The target is a MerR HTH family regulatory protein from Actinomycetes.

Target sequence: MTEKREYRTEELAREAGITVRTLRFYRERKLLPPPRREGRIAWYDDHHLARLRTIAALLERGHTLTGIAELADALDHGRGVADLLGVDGPTEEEPIHLTPEELAARFEGQVTPENLAASLDLGYLGIDGDEIVHISRRLLDVSSALVREGIPLAEVLAAGVRVREHADALAELFTALILRHATEEDLPRLRPLARSVMEAELSLALDRRLRKGN

Starting minibinder: MDLEEEIEEVFKKFFKAFFIFVKVFEAQNKGDDDDDDDDDDKDKQLKQYFAEFFLLFEADLDKLKKKKKKQ

Every structure and binding effect described here was computed by a prediction model rather than measured.

## Variant 1: position 1

The edit was M to S at position 1, in the binder's N-terminal loop. The starting design, the initial template, could not be placed reliably on the target, so M1 had no assignable contacts. The variant ranked about the same and was not kept. Its placement was equally uncertain.

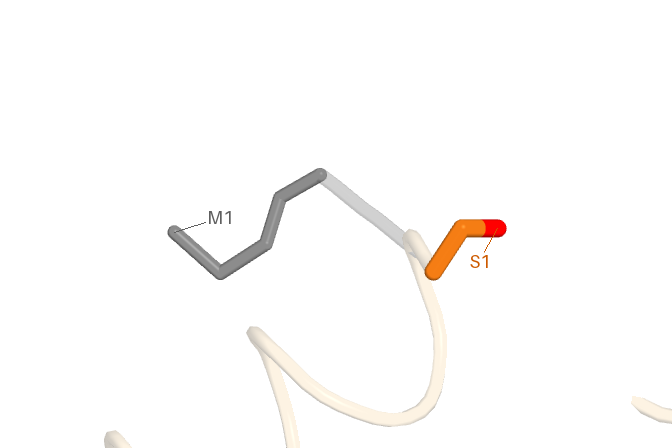
M to S at position 1, overlaid with the old side chain gray and the new orange; target residues, blue in close-ups, are too distant to appear. Here and below, any dashes link polar atoms that lie close in one sampled model; the description keeps to bonds found in a majority of the models.

## Variant 2: positions 19 and 54

This variant paired F to K at position 19 in helix 1 with F to Y at position 54 in helix 2. Neither phenylalanine had a known partner. Predicted affinity was essentially unchanged, and the template stayed. Adding a charge and a hydroxyl produced no dependable binding mode.

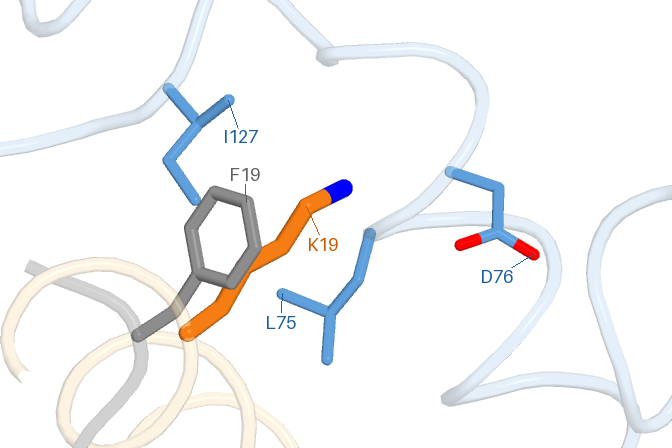
F to K at position 19, with target L75, D76 and I127.

## Variant 3: position 11

F to R at position 11 replaced a helix 1 aromatic, whose contacts were undefined, with a long cation. The result was comparable by the score, so F11 remained. The model still could not settle where the binder sat.

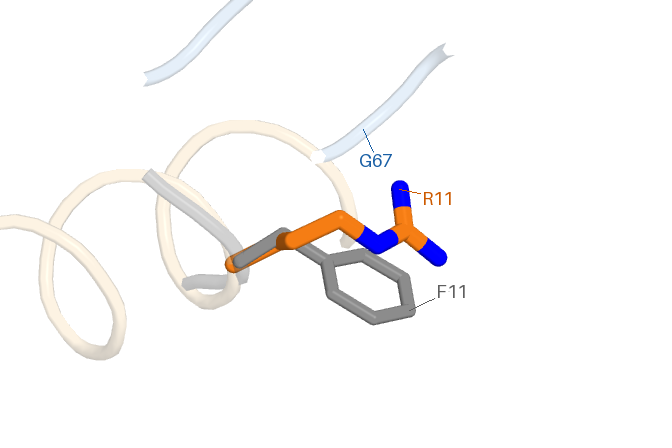
F to R at position 11, overlaid, with target G67.

## Variant 4: positions 17, 21, 30 and 53

The edits were A to R at position 17 and F to H at position 21 in helix 1, K to N at position 30 in a loop, and F to L at position 53 in helix 2. None of the old residues had trustworthy contacts. The variant ranked worse and was dropped. With neither design docked convincingly, contacts could not explain why.

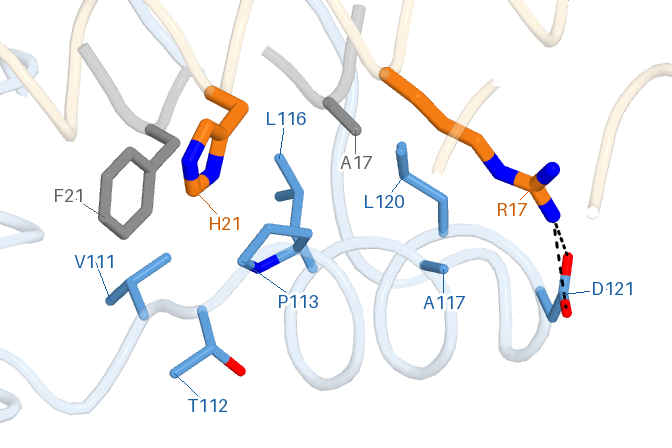
F to H at position 21 and A to R at position 17, with target P113, L116, L120 and D121.

## Variant 5: position 49

Y to L at position 49 exchanged a helix 2 tyrosine, again without defined partners, for a smaller hydrophobe. The ranking hardly moved, and the template was retained. Removing this ring alone did not resolve the placement.

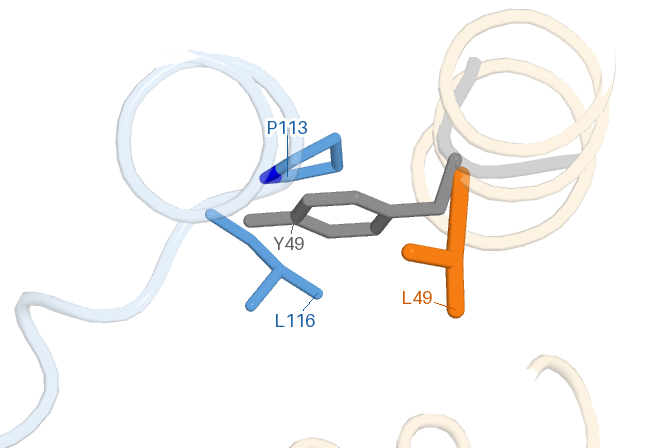
Y to L at position 49, overlaid, with target P113 and L116.

## Variant 6: positions 49 and 53

Y to Q at position 49 and F to L at position 53 removed two aromatics a turn apart on helix 2, neither with established contacts. Predicted affinity increased, and this became the template.

The binder now had a defined pose, with L53 resting on target P113 and Q49 grazing it. Less bulky side chains may have let the helix settle against the proline. Neither edit earned sole credit, and L53 had also appeared in the lower-ranking variant 4.

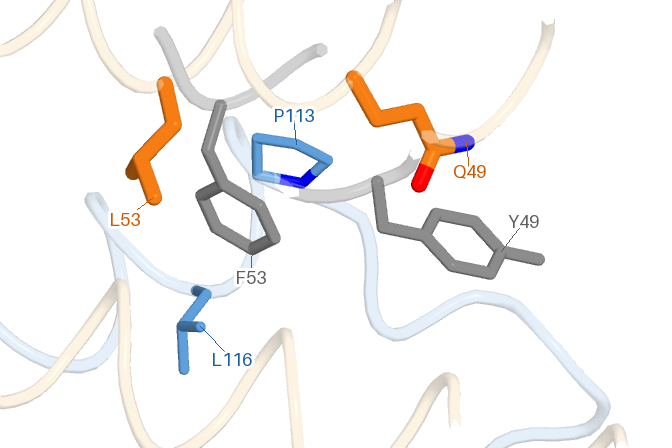
F to L at position 53 and Y to Q at position 49, with target P113 and L116.

## Variant 7: position 21

The edit was F to L at position 21, where the helix 1 phenylalanine lay against target P113. The variant was superior by the score and was carried forward.

L21 kept that contact and added target L116, suggesting that a branched aliphatic side chain fitted this nonpolar patch better than a flat ring. The gain came despite losses elsewhere: binder F18 left target R53, while binder F19 and K23 lost their packing and salt bridge, respectively, with target D46.

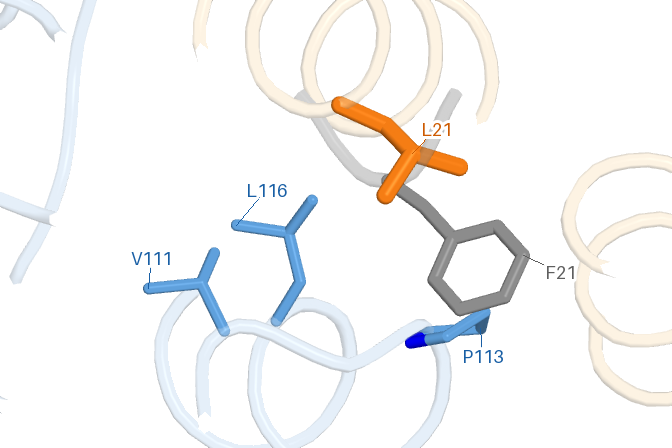
F to L at position 21, with target V111, P113 and L116.

## Variant 8: positions 13, 16, 47 and 49

Helix 1 received K to L at position 13 and K to N at position 16, and helix 2 received K to R at position 47 and Q to H at position 49. K13 had contacted target A117 and L120 and formed a salt bridge with D121, while K16 lay against target L85, L120 and I127. K47 brushed target R53, and Q49 rested on target P113.

Predicted affinity decreased sharply, and the edits were discarded. No reliable pose remained. Losing the salt bridge was a plausible contributor, though no edit was isolated.

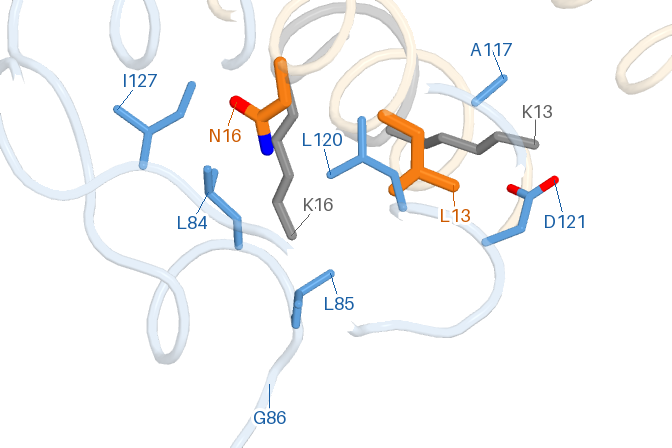
K to N at position 16 and K to L at position 13, with target L85, L120, D121 and I127.

## Variant 9: position 1

M to S at position 1 was tried on the current template, where M1 made no lasting target contact. The two designs ranked alike, so the template stood. S1 also found no partner, although binder E52 came near the similarly charged target E114.

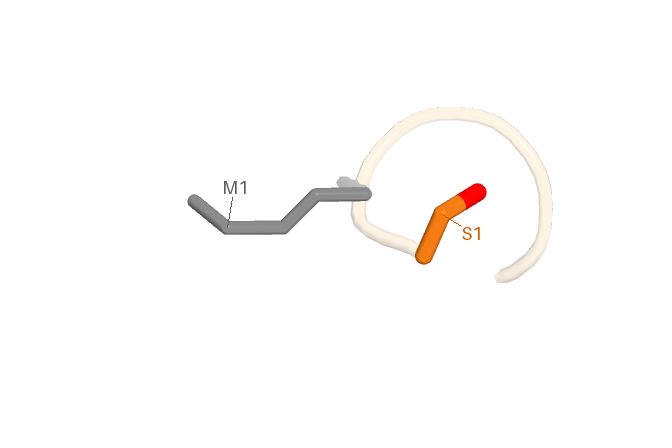
M to S at position 1, overlaid, with no target residue in range.

## Variant 10: position 16

K to T at position 16 shortened the helix 1 side chain that had reached target L85, L120 and I127. This variant ranked better and became the template.

T16 hydrogen-bonded to the backbone of target R79 and packed against L120 and G126. The binder shifted, and its K12 gained contacts with target A74 and G78 plus a salt bridge with D83. Threonine's compact pairing of hydroxyl and methyl probably suited a site offering both backbone and nonpolar surface.

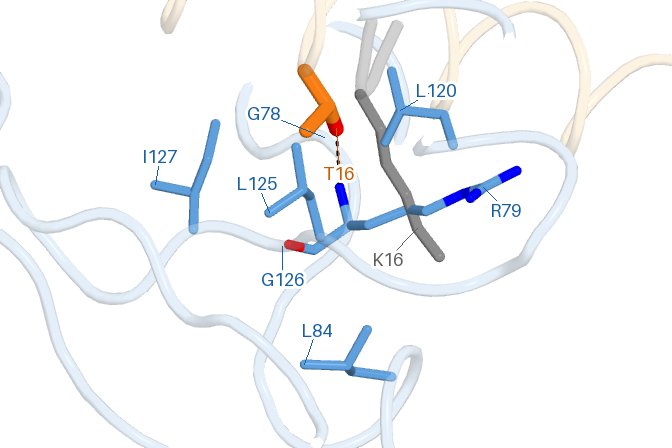
K to T at position 16, with target R79, L120, G126 and I127.

## Variant 11: positions 17, 18, 53 and 62

This variant combined A to E at position 17 and F to Q at position 18 in helix 1 with L to Y at position 53 and D to Y at position 62 in helix 2. A17 had lightly touched target L116 and L120, and F18 had covered target D46, H47 and A50. L53 sat on target P113, and D62 skimmed target R61.

It was far inferior by the score and was not kept. The binder no longer docked convincingly. A carboxylate beside two leucines, or renewed bulk at the proline, may have been responsible, but the effects could not be separated.

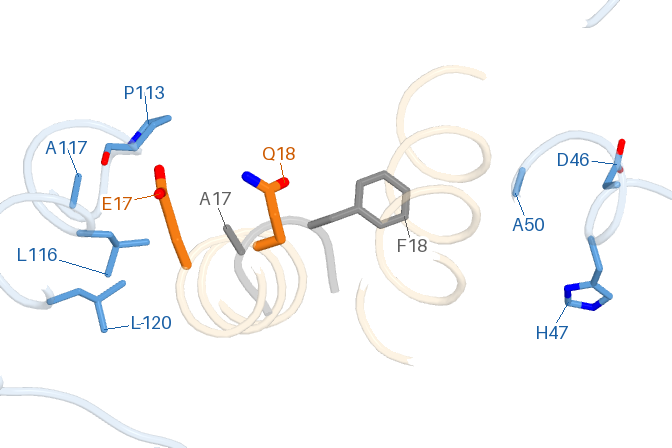
A to E at position 17 and F to Q at position 18, with target D46, H47, A50, L116 and L120.

## Variant 12: positions 14, 24, 56 and 61

The edits were F to V at position 14 and V to M at position 24 in helix 1, with L to V at position 56 and L to Q at position 61 in helix 2. F14 had touched target A50, and V24 had nestled among target P100, A104 and V111. L56 met target P113, and L61 met target R61.

The variant ranked much worse, leaving the template in place. Its pose was too uncertain to read. Methionine may have crowded the site around position 24, and the new valines may have weakened the helices, but neither idea was tested alone.

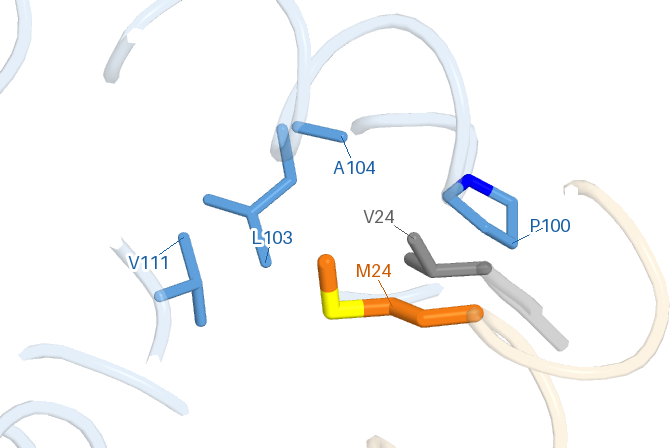
V to M at position 24, with target P100, L103, A104 and V111.

## Variant 13: positions 9, 11, 18 and 52

Helix 1 took E to D at position 9, F to H at position 11 and F to M at position 18, and helix 2 took E to L at position 52. E9 had formed a salt bridge with target R79, and F11 had packed against target T54, L58 and L75. F18 lay on target D46, H47 and A50, and E52 on target P113.

Predicted affinity decreased, and the variant was set aside. In a shifted pose, D9 had no stable partner, H11 touched target L71, M18 moved to target T54, A57 and L58, and L52 met target P113 and E114. Binder F14 and F15 gained contact with target L58, but binder K12 lost its bridge to target D83. The new packing apparently did not repay the lost salt bridges.

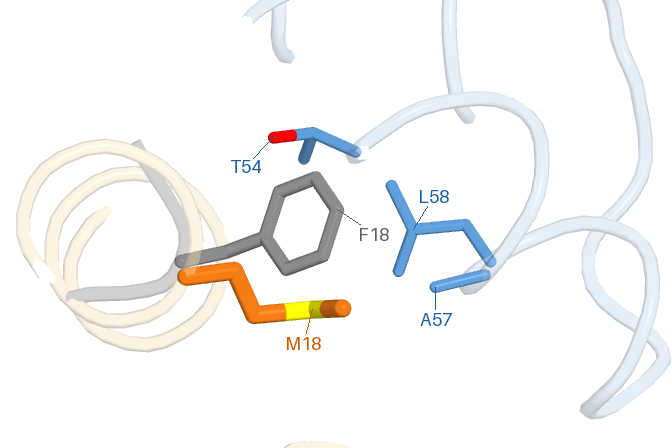
F to M at position 18, overlaid, with target T54, A57 and L58.

## Variant 14: position 1

M to S at position 1 came up again, with M1 still lacking a steady partner. Predicted affinity held roughly level, and the template stayed. S1 was likewise unengaged. Elsewhere, binder F50 picked up target T54, and binder F11 lost target L75.

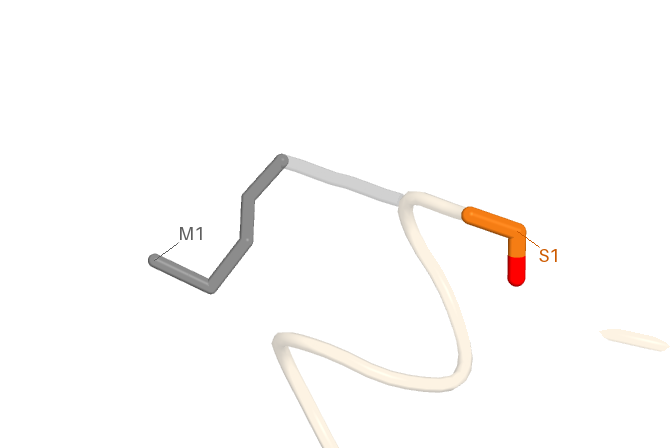
M to S at position 1, overlaid, with no target residue near enough to show.

## Variant 15: positions 1, 18, 41 and 50

M to S at position 1 was joined by F to L at position 18 in helix 1, and by D to E at position 41 and F to Q at position 50 in helix 2. M1 and D41 had no persistent contacts. F18 had lain on target D46, H47 and A50, while F50 only grazed target D46 and R53.

The variant was superior by the score, and all its edits were kept. Q50 packed against target A50 and hydrogen-bonded to its backbone and to target T54. L18 retained target A50, while S1 and E41 stayed unengaged. Binder F14, T16 and V22 gained packing with target T54, R79 and D46, respectively, although contacts from binder F11 to target L75 and binder K13 to target A117 were lost. Trading a loosely placed ring for hydrogen bonds was a plausible reason, but that edit was never isolated.

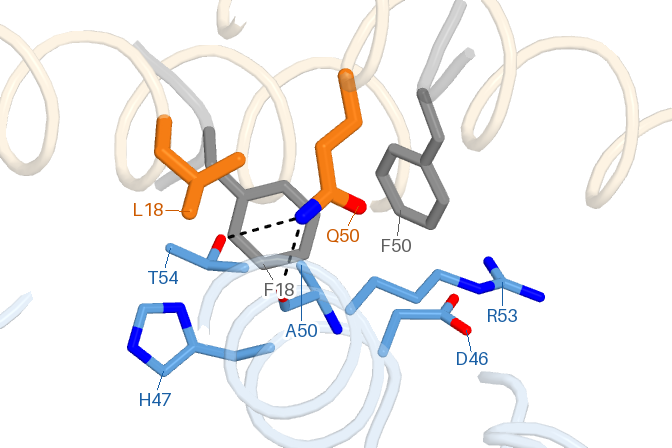
F to Q at position 50 and F to L at position 18, with target D46, H47, A50, R53 and T54.

## The resulting design

Variant 15 was the best overall and ranked far better than the start. It carried S1, T16, L18, L21, E41, Q49, Q50 and L53.

Final sequence: SDLEEEIEEVFKKFFTALFILVKVFEAQNKGDDDDDDDDDEKDKQLKQQQAELFLLFEADLDKLKKKKKKQ

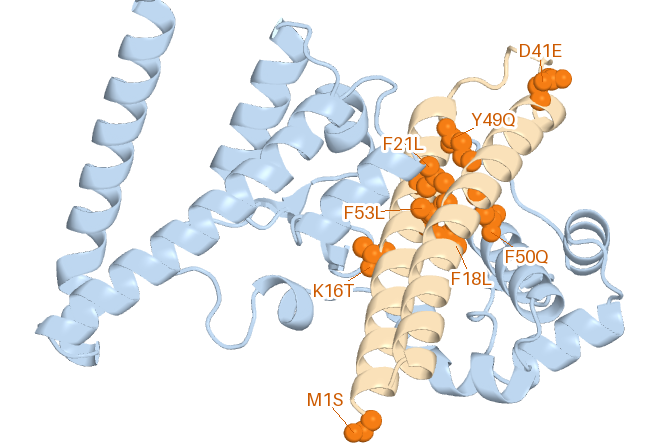
The final complex, with the target pale blue, the binder pale orange and side chains changed from the start as orange spheres.

The predictions favored moderately sized aliphatic side chains around target P113 and L116, supplied by binder I20, L21, L53 and L56, and a compact V24 against target P100, A104 and V111. Aromatics remained elsewhere, with binder F11, F54 and F57 on target L58. The clearest single-edit evidence supported leucine at position 21 and threonine at position 16.

The preferred design also had a hydrogen-bonding glutamine at position 50 and complementary charges, with binder K12, K13 and E58 paired to target D83, D121 and R61, respectively. On the weaker evidence of combined edits, the predictions disfavored breaking helix 1 salt bridges, putting charge at position 17, and enlarging the residues at positions 24 and 53.